# Fitting a nanobody to a VOC domain surface

How can a binder cover exposed aromatic, aliphatic and proline side chains while accommodating the charged groups among them? That is the problem at this site on a VOC domain-containing protein from an Acidimicrobiia bacterium. Burying nonpolar surface is generally favorable, but polar groups that lose their water need new partners.

Target sequence: MAAPVVHVEVRGLDEGALAAFYRDIFGWERNESLSIGSYSVAEIGAGDLTAATGPVPDWSARSVTFYIQVDDIEETLQRIEAAGGARVMPRTVGPDFGSKHILVFTKFVDPAGNVVGLVETPRS

Starting nanobody: QVQLQESGGGLVQAGGSLRLSCAASGTIGSIYSMGWYRQAPGKEREFVATIFSSGSTYYADSVKGRFTISRDNAKNTVYLQMNSLKPEDTAVYYCAVSLDGYLLDLYWGQGTQVTVSS

A model of the two together, with the target as the first chain:
């Protein structure tokens, strides 16, 4: 079964205006329990996907990326390295956004140079 | 090119306090967030606390009420005041900063050891 994309993010200057753009056009309503500071997270689709807007330090750092959910990040990173990608950070347990789940994440670079995220299947 | 220098770790008895510092230098531009992660032997690196350029703070549940994060923007320095320390707080503490405003895109320090004896 193909690993699902579970989170997408759009980052740019003036993150407040960016958040308002996606909210007003596409209905990305900020979920306060999933959001931190100016990193605004909305639940989208059938509730199985989240989308975020967030800031960057300057225009050149603007990006769109996505996070793929996998059962085992370390195993996946080994397979990525064998297939011509690279790791850019260790497997990391991130902040608990007020949910019962712990965010476990990392990032990698694919063979074409794109930075893409991984999140580990939540445990509750 | 970001360089992070942690200090303030050490050995302390349970119930004691320590204050960690981390200074950011190099070609850093604006720092969106500064924070702390920790890694105990045999465990994954885990979030402790972060402070944003706005001044907003966020803490892991395990440290709320005991740890206080603050920053000195003029020095590009973040501090972690750790009170009521427990043996389970024993870990290497890593400074982490984000330059692009994305919590999951972090630059890391080398770490400072904190050991809490019972």

Numbering runs sequentially along each chain, without an antibody scheme. All structures and outcomes here come from computation, not laboratory measurement. Each trial edits the template, meaning the best design so far, and is compared with it. Residues belong to the binder unless marked as the target's.

## CDR contacts around target I36, Y67 and F97

What do Y32R, Y58T and D100L do together? Y32 in CDR1 grazes target S38 and Y39, Y58 in CDR2 lies against target I36 and F97, and D100 in CDR3 forms a salt bridge with target R11. The variant scores below the template and cannot be placed reliably. Lost aromatic contact or charge pairing could be responsible.

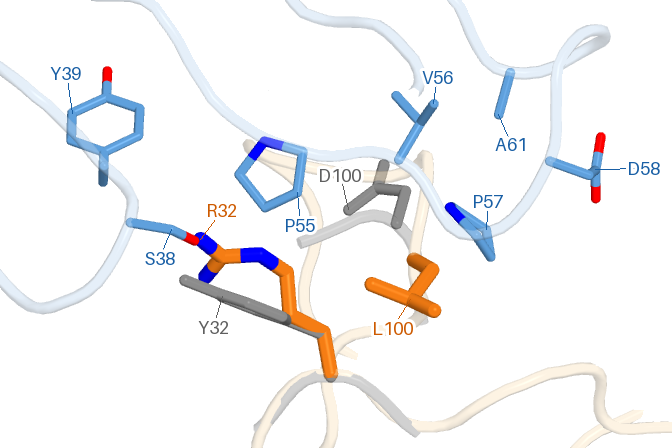
Y32R and D100L on the earlier pose near target S38, Y39 and P57, with old side chains gray, new ones orange and target residues blue. Dashes in these pictures mark polar contacts in a single prediction; a bond that most other predictions lack is treated as absent in the text.

How does CDR3 respond to L99V, Y102T and D105E? L99 brushes target P57, D105 brushes target R11 and K107, and Y102 hydrogen-bonds to target E9 and Y67. The result is a predicted loss, with an uncertain pose. Threonine probably cannot match tyrosine's reach, though its effect is not isolated.

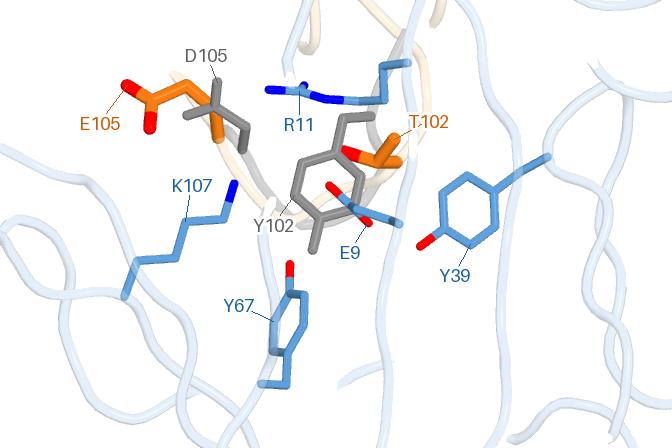
Y102T and D105E on the earlier pose near target E9, R11, Y67 and K107.

What about G101S, Y102L and L104M? G101 lightly touches target Y39 and P55, while Y102 and L104 both contact target Y67, with L104 also meeting target F105. The set is predicted to be deleterious, and no dependable complex emerges. Leucine cannot make the tyrosine's side-chain hydrogen bonds, one possible cause.

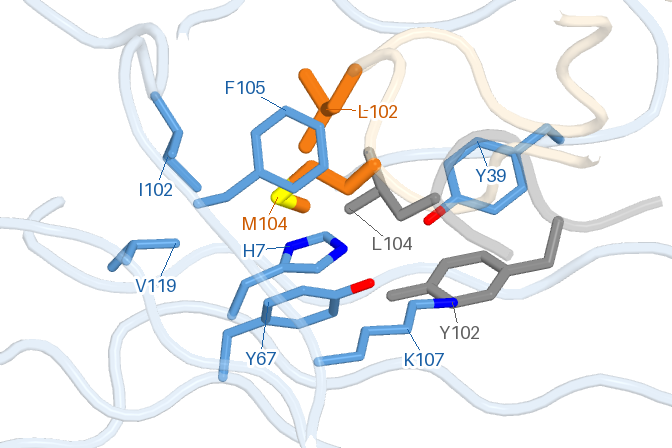
L104M and Y102L near target Y39, Y67 and F105.

What follows from Y58I, G101R and L103E? Y58 and L103 both cover target I36 and F97, and G101 sits at the edge of target Y39. This variant scores below the template, its placement unresolved. New charges beside nonpolar surface may be costly to bury.

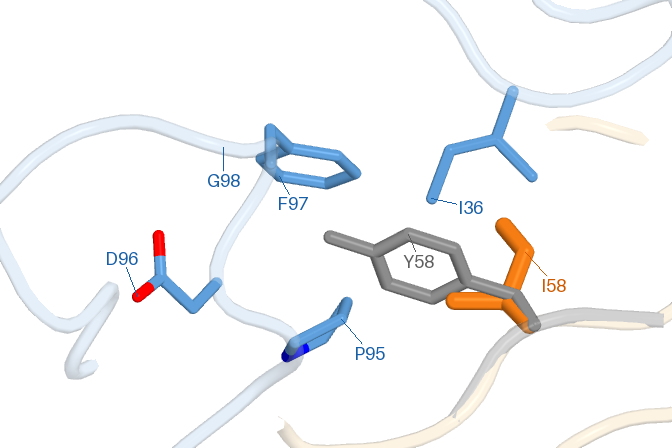
Y58I on the earlier pose near target I36 and F97.

Does Y107D matter, given that this CDR3 tyrosine has no persistent contact with the target? It brings a predicted loss and leaves the pose in doubt. The contacts do not explain why.

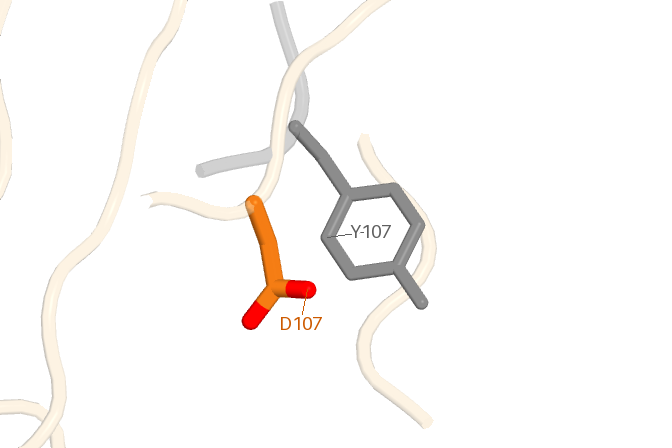
Y107D, with no target residue close enough to draw.

How do G29F, Y102F and L104I fare? G29 in CDR1 has no regular partner, Y102 hydrogen-bonds to target E9 and Y67, and L104 rests against target Y67 and F105. They score below the template, without a trustworthy pose. The missing hydroxyl is a suspect, but so are the other edits.

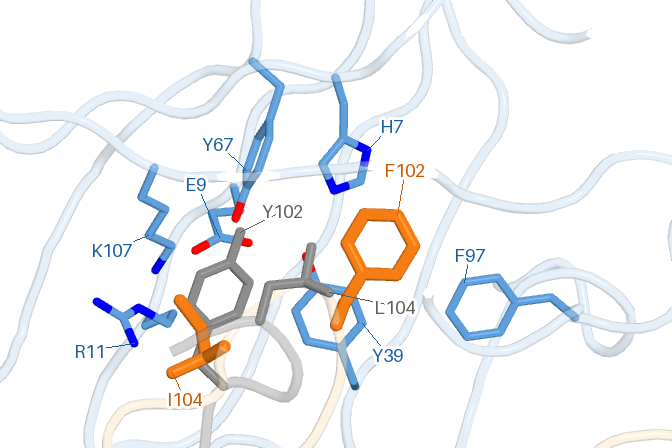
Y102F and L104I on the earlier pose near target E9, Y67 and K107.

What happens with I28L, Y58H and L103Q? I28 in CDR1 makes no lasting contact, while Y58 and L103 share target I36 and F97. The predicted gain is large, and all three edits enter the template. The pose shifts: L28 reaches target W59, H58 contacts target F97 and hydrogen-bonds to the backbone of target D96, and Q103 lies against target P95 and F97. The D100 salt bridge disappears. Side chains offering both contact surface and polar groups may suit this loop, although no single edit can be credited.

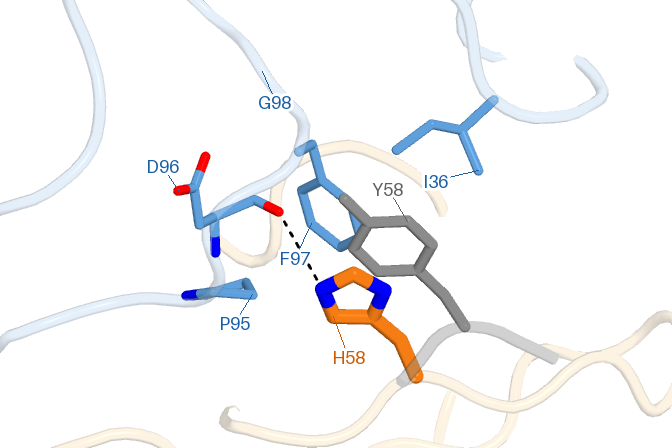
Y58H near target P95, D96 and F97.

## The CDR1 edge and the CDR3 core

What is the effect of T27M, G29K and H58G? T27 skims target D58 and W59, the G29 backbone hydrogen-bonds to target D58, and H58 engages target D96 and F97. The variant scores far below the template. M27 meets target P57, and K29 bonds to the backbone of target L13 and pairs with target E15, but G58 loses its hold. The new peripheral contacts apparently fail to offset losses elsewhere.

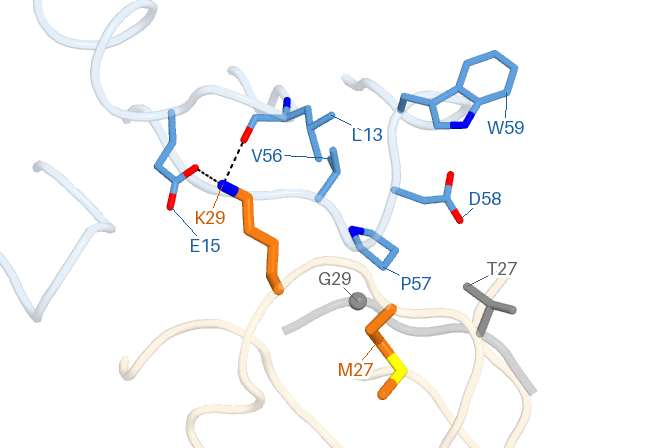
G29K and T27M near target L13, E15, P57 and D58.

How does Q103K behave where glutamine touches target P95 and F97? It is predicted to be strongly deleterious, and the binder has no clear placement. A full charge probably suits this nonpolar patch poorly, consistent with the earlier trial containing L103E.

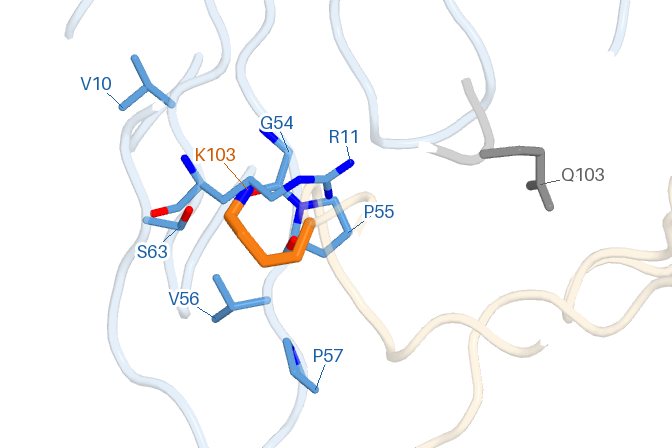
Q103K on the earlier pose, with target R11, P55, V56 and P57.

What comes of G29S, Y102D and L104P? G29 bonds to target D58, and Y102 now nestles among target residues including H7, I36, Y39, V41 and F97. L104 contacts target Y67, I102 and F105, and its backbone hydrogen-bonds to target K107. A large predicted loss follows, with no reliable pose. Aspartate would put charge in a largely nonpolar pocket, and proline could distort CDR3.

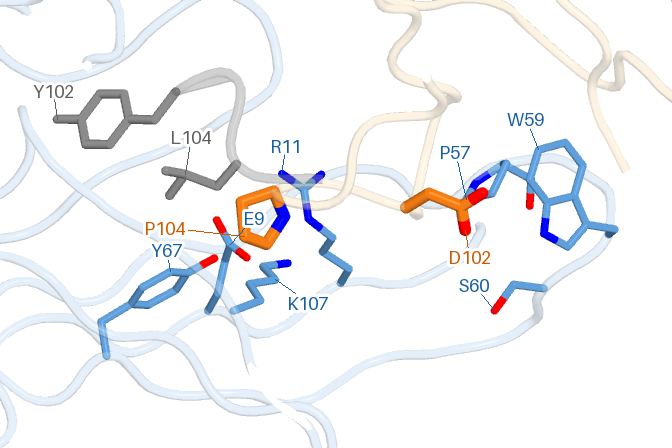
Y102D and L104P on the earlier pose, with target E9, R11, Y67 and K107.

Where do S54G, H58K and Q103M lead? S54 in CDR2 has no stable partner, while H58 and Q103 both meet target F97. The combination scores below the template. In a shifted pose, G54 remains free, K58 contacts target V93 and the backbone of target G94, and M103 touches target I36, Y39 and F97. Framework E44 loses its salt bridge with target R91, so the rearrangement may cost more than it supplies.

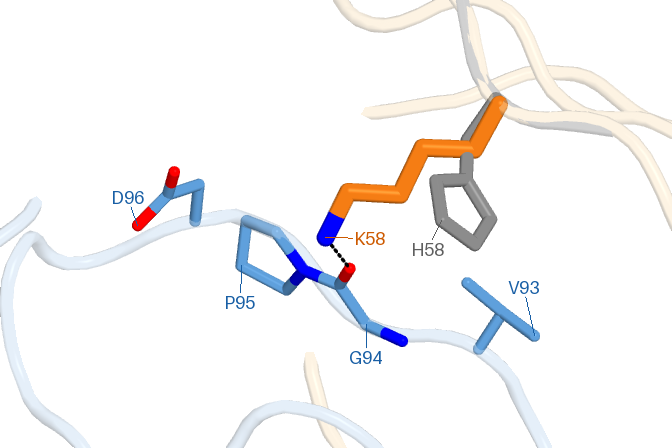
H58K near target V93, G94 and P95, with the old binder laid onto the new pose.

What does G101A do, where glycine only grazes target I36, Y39 and F97? One added methyl group produces a large predicted loss and an indeterminate pose. The loop may need a backbone conformation that glycine adopts most easily.

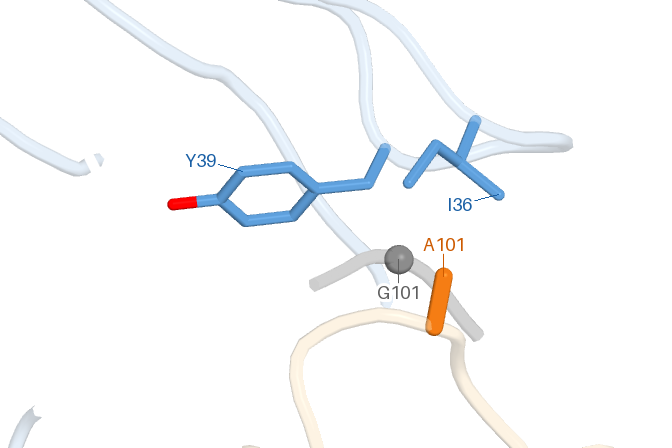
G101A near target I36 and Y39.

And Y102F on its own? Besides occupying its pocket, Y102 hydrogen-bonds to the backbone of target L34. The edit scores far below the template, and the complex cannot be modelled with confidence. Only the hydroxyl is removed, suggesting that this position needs polar character as well as a ring.

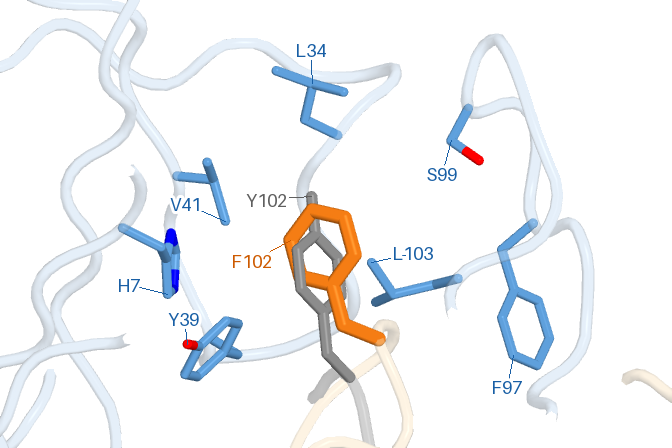
Y102F near target H7, L34, Y39 and V41.

How does G101N compare with the glycine that brushes target I36, Y39 and F97? It is predicted to be deleterious. N101 contacts target I36 and D100 regains its salt bridge, but F52 leaves target I36 and H58 loses its bond to target D96. Since asparagine tolerates glycine-like backbone angles better than alanine does, its milder loss fits a conformational explanation.

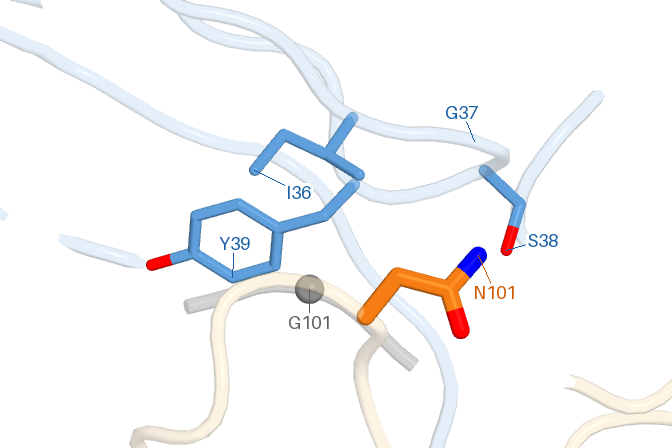
G101N near target I36, G37 and Y39.

What does G29N change, at a glycine whose backbone bonds to target D58? It is predicted to be beneficial and joins the template. N29 has no sustained contact, while D100 pairs with target R11 and touches target Y39, and I31, L99 and Y102 each give up a contact. The benefit may be indirect, but the contacts leave it unexplained.

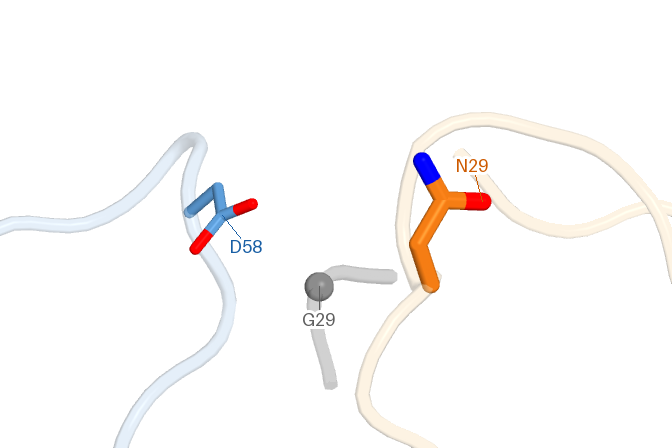
G29N near target D58.

What results from Y102R? The tyrosine here lies against target I36, Y39 and V41 and hydrogen-bonds to target H101. The predicted loss is large, with no settled pose. Arginine can donate hydrogen bonds, but its charge and flexibility probably make it a poor substitute for the ring.

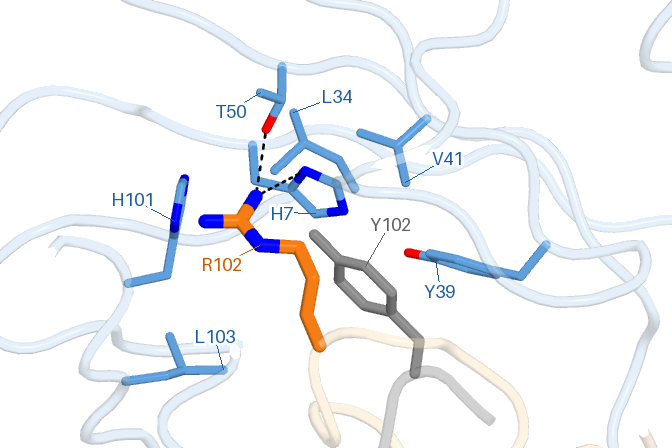
Y102R near target Y39, V41 and H101.

## Around target P57, R11 and K107

How do L28Y, D105N and Y107D act together? L28 touches target P57, D105 contacts target R11 and forms a salt bridge with target K107, and Y107 rests against target W59. The variant scores above the template, and all three edits are kept. Y28 stays against target P57, N105 hydrogen-bonds to target E9 and K107, and D107 has no steady partner. Framework Q39 reaches target P90, while D100 loses its salt bridge again. A neutral amide may fit between opposite charges better than aspartate, though the edits are not separated. Y107D alone was a predicted loss earlier, so its presence here does not show that it helps.

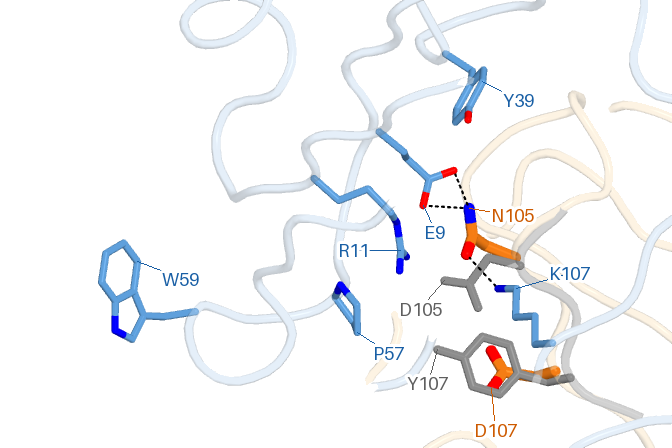
D105N and Y107D near target E9, R11, W59 and K107.

## The whole interface

The best design overall carries I28Y, G29N, Y58H, L103Q, D105N and Y107D. It scores far above the starting nanobody, and its interface is predicted with confidence.

Final sequence: QVQLQESGGGLVQAGGSLRLSCAASGTYNSIYSMGWYRQAPGKEREFVATIFSSGSTHYADSVKGRFTISRDNAKNTVYLQMNSLKPEDTAVYYCAVSLDGYQLNLDWGQGTQVTVSS

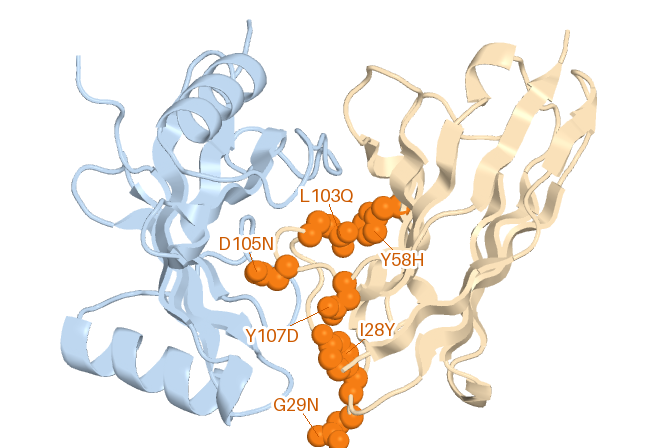
The final complex, with the target pale blue, the binder pale orange and changed side chains as orange spheres.

The predictions favor a CDR3 with glycine at 101 and tyrosine at 102, its ring against target I36, Y39 and V41. The best model also places neutral Q103 and H58 against target F97, nonpolar L104 against target Y67, I102 and F105, and the N105 amide between target E9 and K107. Y28 and L99 cover target P57, and F52 meets target I36. These latter preferences are less certain, resting mostly on combined edits or on contacts alone.

The framework, never edited, holds the target's P90–P95 stretch through backbone hydrogen bonds from R45 and F47, contact from Y37, and a salt bridge between E44 and target R91.

The predictions argue against adding a side chain at 101, replacing Y102 even with phenylalanine, or putting a charge at 103. They also discourage chasing salt bridges for their own sake, since the one between D100 and target R11 comes and goes without tracking the outcome.